Shaping a minibinder against methylmalonyl-CoA epimerase

An arginine sits on a loop of our target, methylmalonyl-CoA epimerase from Gemmatimonadaceae, where acidic side chains and another arginine from the binder gather around it. Nearby, a long loop of the 69-residue minibinder lies across a largely nonpolar stretch of the target's strands and helices. Every structure and every change in binding here is a computed prediction, and none has been observed in an experiment.

The target sequence: MTEPVRRGTRIAHIGVAVRAIDELLPFMRDVLDMPEVPLGNSDGATIVGLASGDSLVELLEAQAEDTPIGKYVAKRGPGIHHVCFAVDDLDGMLQKCRDAGLRLIDETPRIGAEGKRIAFLHPSATGGVLVELSEY

The starting binder: MKPLLTIRIKDENGKVKEVIEVRYDEKKDEYEVDIYDLNENGQIKEFSAQPYPDTFKTEEEVLKFLASL

Here is the predicted structure of the unmutated complex.
């Protein structure tokens, strides 16, 4: 049995809020040749992944205006909602964030839309950018 | 840092559907307002976190913002 290889921190995915998946999917799938990965639904959003090596671009389309992505798009228009970094040791990384004085939205890890343990940093910690950490 | 104010908004069945948290950041001398939608288990919905939090310089601005919601 081979031991898991520690891979270091990498971009797991970039979440992109869109008004409609069809506005961006053909560019990524058909022009940039990124394989499509259907990811189902979460929290009132339909999610379609576009593979870039071991990373994804996740297109997030609200199913209704009164959903989290719907509210985002109503307030800010379409755009990059968050970036997710995969880490080898989520609990250890979160402790490093706390020790550095960075605010967390998720005080303890929870299960995200891809079934992985995740936690969000508060964007005040990162200059307004919404950062998610996930565990390999 | 603990919030100065937590507002819990309930649906028609008395279940908390949304939480509003107000904090004061002493380093920046400003107030931050976060609004989180909750799932059926009382957890923050994954995409409810938002980039670029709403910030205000005064309590009056915070109260005006809260009243607009």
């Amino acid at each position: 049995m081979t031991e898991p290889v520690r891979r270091g921190t990498r971009i797991a995915h970039i979440g992109v809020a869109v008004r409609a998946i069809d506005e961006l999917l053909p560019f990524m799938r058909d022009v940039l040749d990124m394989p499509e990965v259907p990811l189902g639904n979460s929290d009132g959003a339909t999610i379609v992944g576009l593979a870039s090596g071991d990373s994804l671009v996740e297109l997030l389309e609200a199913q209704a205006e009164d959903t989290p992505i719907g509210k985002y798009v109503a307030k800010r228009g379409p755009g990059i909602h968050h970036v997710c970094f995969a880490v080898d040791d989520l609990d250890g990384m979160l402790q490093k964030c706390r020790d550095a004085g960075l605010r967390l939205i998720d005080e303890t890890p929870r299960i995200g839309a891809e079934g992985k343990r995740i936690a969000f940093l508060h964007p005040s910690a990162t200059g307004g950018v919404l950062v998610e950490l996930s565990e390999y | 840092m603990k919030p100065l104010l937590t507002i819990r908004i309930k649906d028609e069945n008395g279940k908390v559907k949304e939480v509003i948290e107000v904090r004061y950041d002493e380093k920046k001398d400003e107030y931050e307002v976060d609004i989180y939608d909750l799932n059926e288990n009382g957890q923050i919905k994954e995409f409810s976190a938002q980039p670029y939090p709403d910030t205000f310089k005064t309590e009056e601005e915070v109260l005006k913002f809260l009243a607009s919601l």

That arginine is the target's Arg103. Substitutions always refer to the binder, and each mutant is built from and compared with the reference, the best design up to that point.

We begin with Y52N, and predicted affinity is higher. In the binder's long loop, Tyr52 rests against the target's Arg76 and Gly128 and hydrogen-bonds to both through its backbone. Asparagine keeps the bonds and gives up the packing, so the ring seems dispensable, though the contacts do not explain the gain. This mutant becomes the reference.

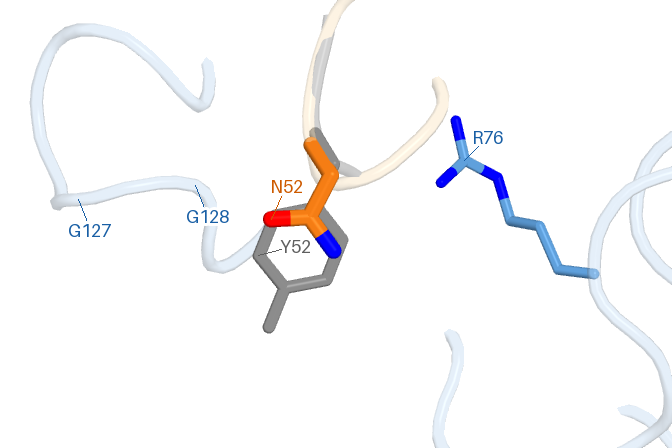
Y52N beside the target's Arg76 and Gly128, with the old side chain gray, the new one orange and target residues blue. Dashes in these pictures mark polar contacts in a single prediction; some don't hold up in repeat predictions, and the text doesn't count them.

K45V, in the same loop, is computed to be unfavorable. Valine touches the target's Asp43 and Pro68 just as lysine does, but the binder's Glu46 now lies close to Asp43. Losing a positive charge between these acids may expose their repulsion. Lysine stays.

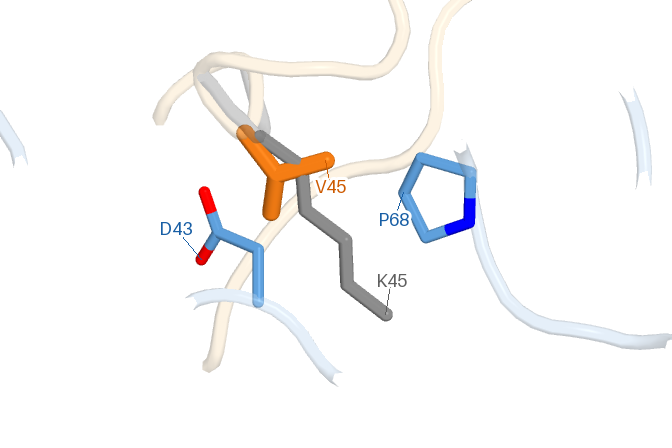
K45V with the target's Asp43 and Pro68.

For N52K, the predicted effect is negative. Lysine keeps the backbone bond to the target's Arg76 but loses the one to Gly128. The binder's Gln50 gains a bond to Arg76, while Pro51 loses its own and Pro53 leaves the target's Pro123. A positive side chain near arginine may unsettle this stretch.

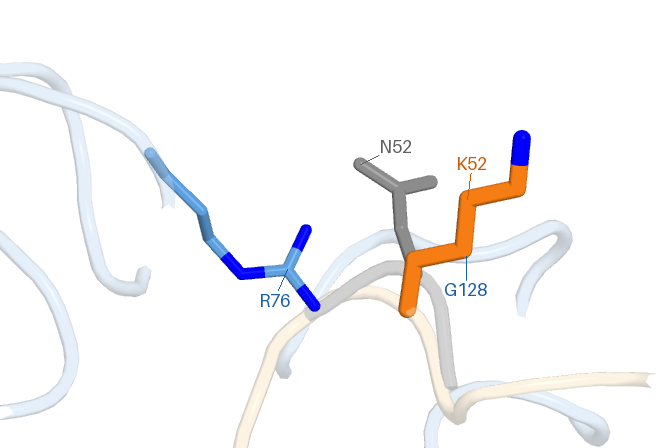
N52K with the target's Arg76 and Gly128.

With D34P, predicted affinity is far lower. Asp34, on the binder's third strand, forms a salt bridge with the target's Arg103 and a hydrogen bond with His122. Proline makes neither and only grazes the histidine. It also lacks a backbone NH, so it probably disturbs the strand too.

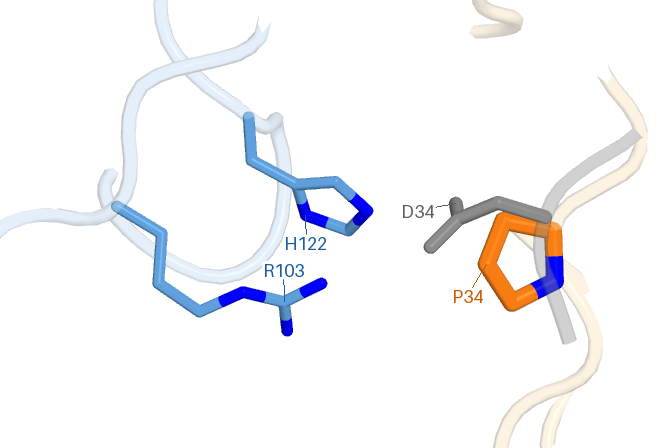
D34P with the target's Arg103 and His122.

E46D with S48E is computed to be strongly unfavorable, and no reliable bound arrangement emerges. In the reference, the binder's Glu46 reaches the target's Gly112, Ile118 and Phe120, and Ser48 lies against Pro68. Shorter reach or a crowded extra charge could be responsible; we cannot separate them.

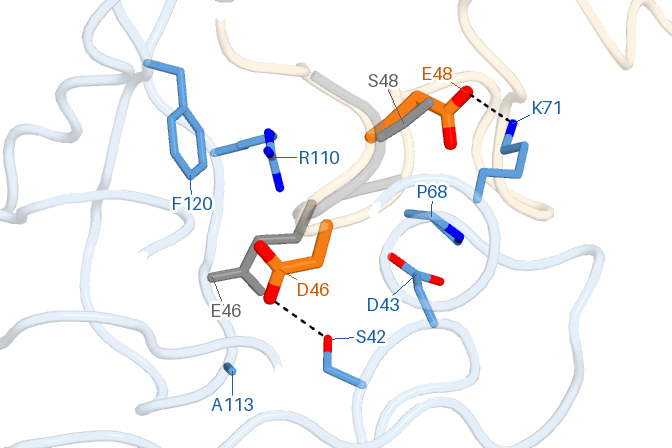
E46D and S48E among the target's Asp43, Pro68, Ala113 and Phe120.

Pairing E30Q with N52K has a large negative predicted effect. Lysine again loses the backbone bond to the target's Gly128. The drop exceeds that for N52K alone, suggesting an added cost from E30Q, but position 30 makes no lasting target contact with either side chain, so that cost is unexplained.

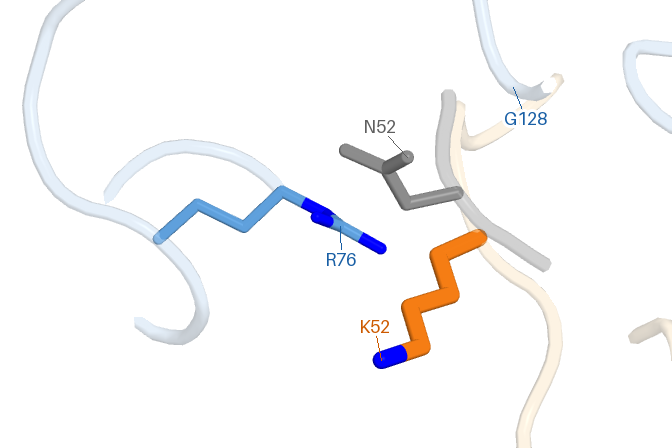
N52K, from the double mutant, with the target's Arg76 and Gly128.

Combine D34T, F47M and A49D, and predicted affinity is much lower, with the binder's placement uncertain. The acid that pairs with the target's Arg103 is gone, as is the ring that lies among Ile47, Leu60 and Ile69 of the target. A charge also replaces the alanine beside the target's Leu130. Any of these might contribute.

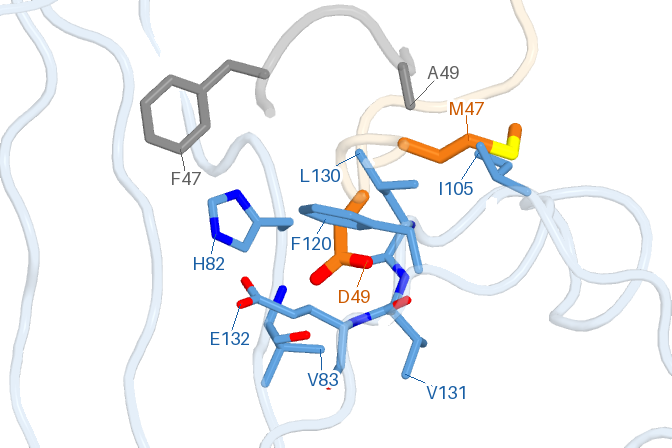
F47M and A49D, laid onto the earlier design's pose, near the target's His82, Phe120 and Leu130.

A49I together with Q50Y is computed to be favorable. Alanine packs only against the target's Leu130, whereas isoleucine also reaches Ile105 and Phe120 and retains the backbone bond to His81. Tyrosine keeps glutamine's contact with the target's Tyr72, adds a hydrogen bond to its backbone and leans on Arg76. Fuller coverage of both surfaces plausibly helps, though the credit is shared. Both substitutions enter the reference.

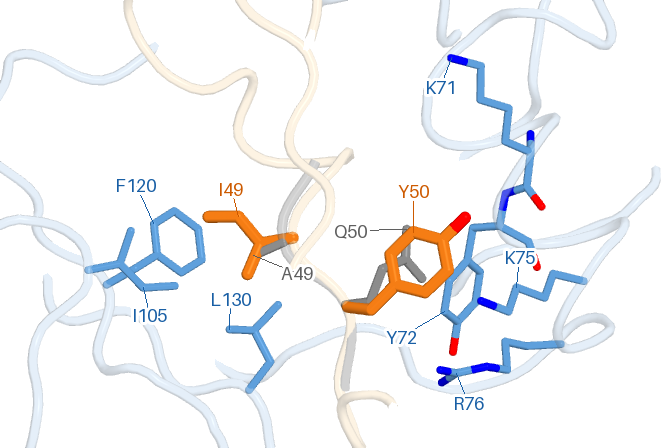
A49I and Q50Y with the target's Tyr72, Arg76, Ile105, Phe120 and Leu130.

R23H plus K45A gives lower predicted affinity. On the binder's second strand, histidine replaces a like-charge encounter with the target's Arg103 by a hydrogen bond, which looks helpful. Alanine, however, loses the target's Pro68, and the binder's Glu32 leaves His122. These losses may outweigh the new bond.

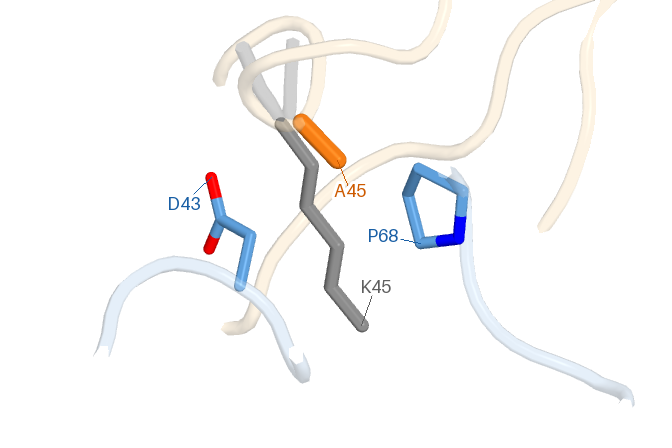
K45A with the target's Asp43 and Pro68.

The predicted effect of R23Q, Y36M and I49T is strongly negative, leaving no trustworthy pose. The binder's Arg23 had faced the target's Arg103, and Tyr36 only brushed Ile105 and His122. Putting a smaller, polar threonine where Ile49 meets nonpolar side chains is a likely cost, but this mutant does not isolate it.

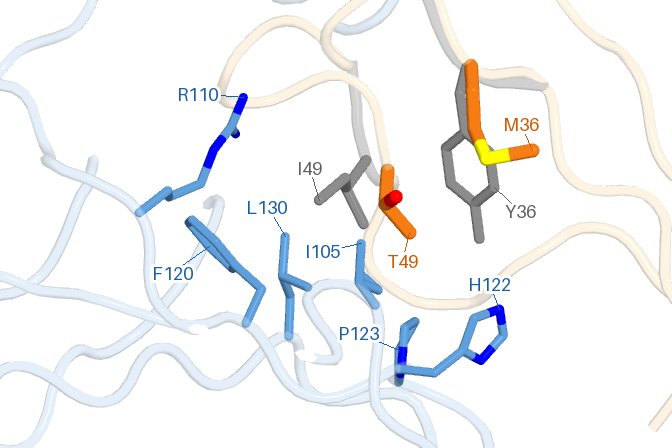
I49T and Y36M near the target's Ile105, Phe120, His122 and Leu130.

R23K, Y36H and I44Y together are computed to be very unfavorable. Lysine keeps a positive charge beside the target's Arg103 without arginine's packing, and histidine finds no stable partner. Tyrosine adds contact with the target's Ile105, but the binder's Tyr50 slips off Arg76. These shifts do not clearly account for so large a drop.

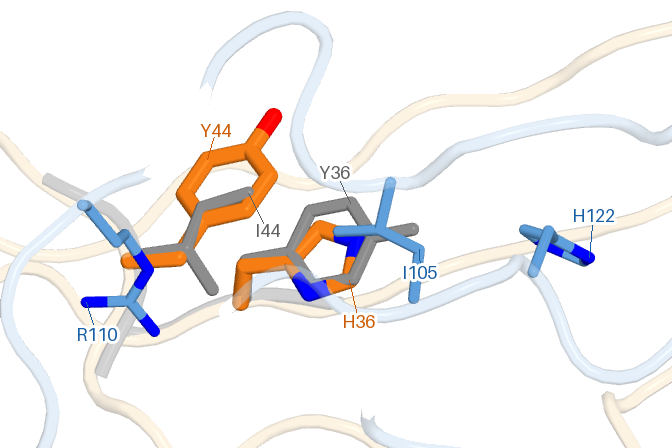
I44Y and Y36H near the target's Ile105, Arg110 and His122.

With M1G, R23H and E32T, predicted affinity is higher. Position 1 has no persistent target contact either way. Histidine again hydrogen-bonds to the target's Arg103, and threonine trades glutamate's salt bridge for another such bond while staying against His122. The binder's Lys28 also reaches the backbone of the target's Ser124. Neutral partners may suit an arginine already paired with the binder's Asp34. We carry all three substitutions forward.

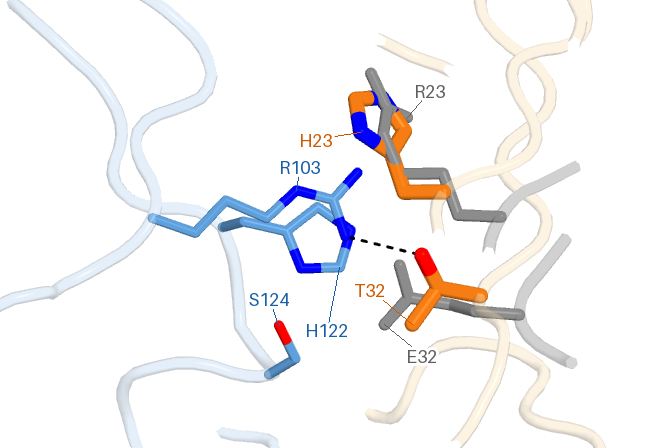
E32T and R23H with the target's Arg103, His122 and Ser124.

I49H has a negative predicted effect. Histidine preserves the backbone bond to the target's His81 and the contact with Ile105, but loses Phe120 and Leu130. A flat, polar ring appears to fit this nonpolar patch less well than isoleucine.

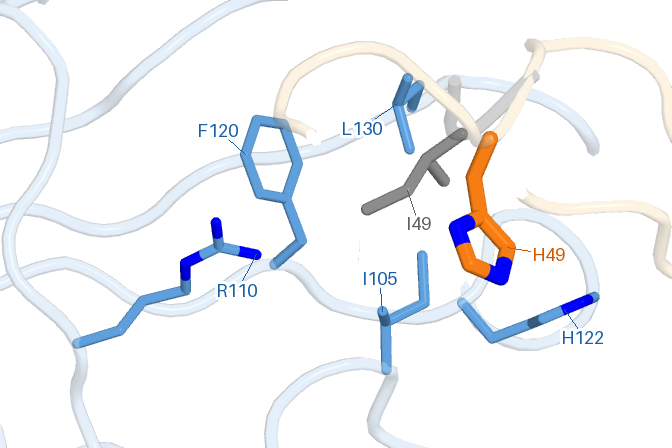
I49H with the target's Ile105, Phe120 and Leu130.

K45A with F47G leaves predicted affinity about the same. This is surprising, because glycine gives up the ring's packing against the target's Ser42, Ala45, Ile47 and Leu60. Alanine here retains the target's Asp43 and Pro68, and the binder's Asn39 gains a bond to Asp43, but that hardly explains the tolerance. The reference stands.

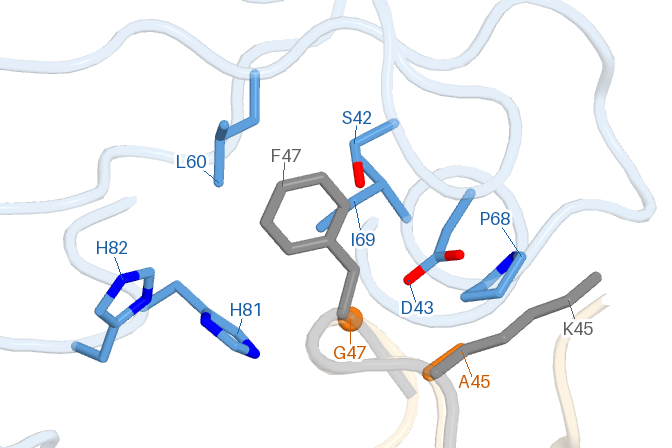
F47G and K45A near the target's Asp43, Leu60, Pro68 and Ile69.

I49L is computed to be strongly unfavorable. Leucine still touches the target's Ile105, but loses Phe120, Leu130 and the backbone bond to His81. It matches isoleucine in size and greasiness, so shape is the likely issue: isoleucine branches closer to the backbone, which may seat the loop better.

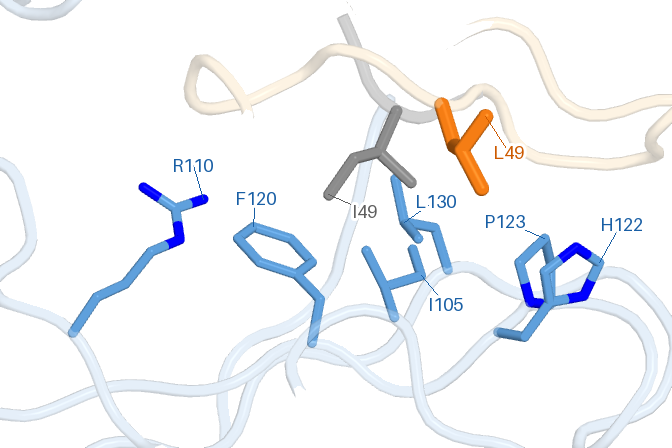
I49L with the target's Ile105, Phe120 and Leu130.

For F47Y, the predicted effect is essentially neutral. Tyrosine packs against the same target residues as phenylalanine and adds a backbone bond to His81. The site seems to accept a hydroxyl without rewarding it, and phenylalanine stays.

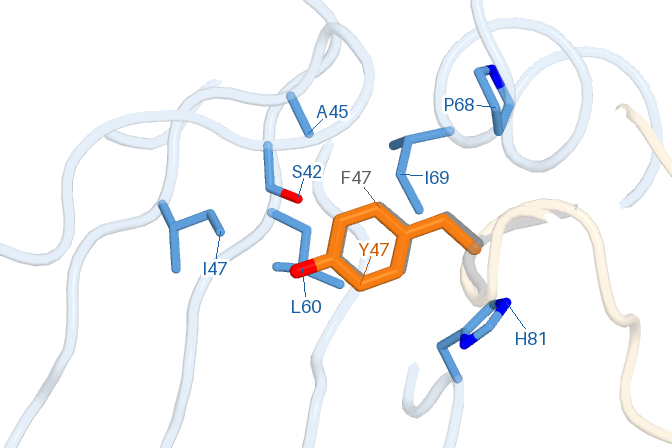
F47Y among the target's Ala45, Ile47, Leu60, Ile69 and His81.

Predicted affinity barely moves with E18S. Serine, on the binder's second strand, loses glutamate's salt bridge to the target's Lys71. That bridge may be worth little because the binder's Asp37 pairs with the same lysine. The reference keeps Glu18.

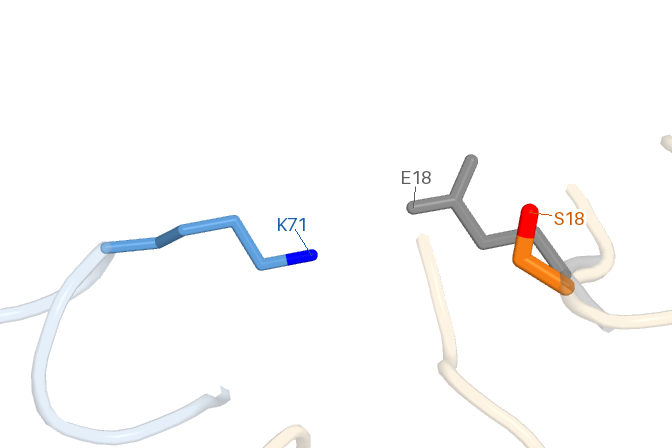
E18S with the target's Lys71.

Y50S makes predicted affinity far lower. Serine loses the packing on the target's Tyr72 and Arg76 and the bond to Tyr72's backbone. The binder's Pro51 and Asn52 also lose backbone bonds to the target's Arg76 and Gly128, respectively, suggesting that the ring braces this stretch of loop.

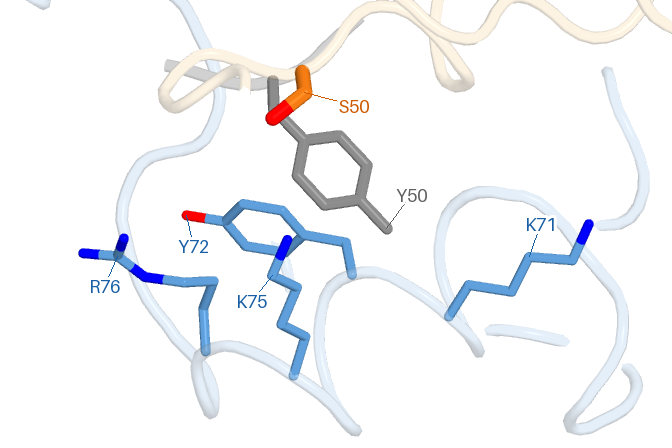
Y50S with the target's Tyr72, Lys75 and Arg76.

The best design overall carries M1G, R23H, E32T, A49I, Q50Y and Y52N. Its interface is modelled with confidence, and its predicted affinity is far higher than the starting binder's.

Its sequence: GKPLLTIRIKDENGKVKEVIEVHYDEKKDEYTVDIYDLNENGQIKEFSIYPNPDTFKTEEEVLKFLASL

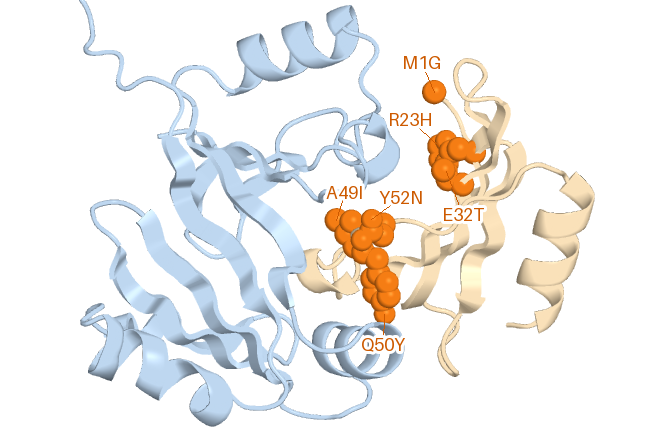
The final complex, with the target pale blue, the binder pale orange and side chains that differ from the start as orange spheres.

So what does this target want? The predictions favor isoleucine at binder position 49, against the target's Ile105, Phe120 and Leu130, and tyrosine at 50, against Tyr72 and Arg76. They favor asparagine at 52, with its backbone bonded to the target's Arg76 and Gly128, and lysine over valine at 45. Facing the target's Arg103 and His122, they favor aspartate at 34, accompanied by neutral hydrogen-bonding residues at 23 and 32, though those two help only as part of a combination.

Binder positions 18 and 47 appear more forgiving than their contacts suggest. The predictions argue against proline at 34, leucine or histidine at 49, serine at 50, lysine at 52, and aspartate at 46 combined with glutamate at 48.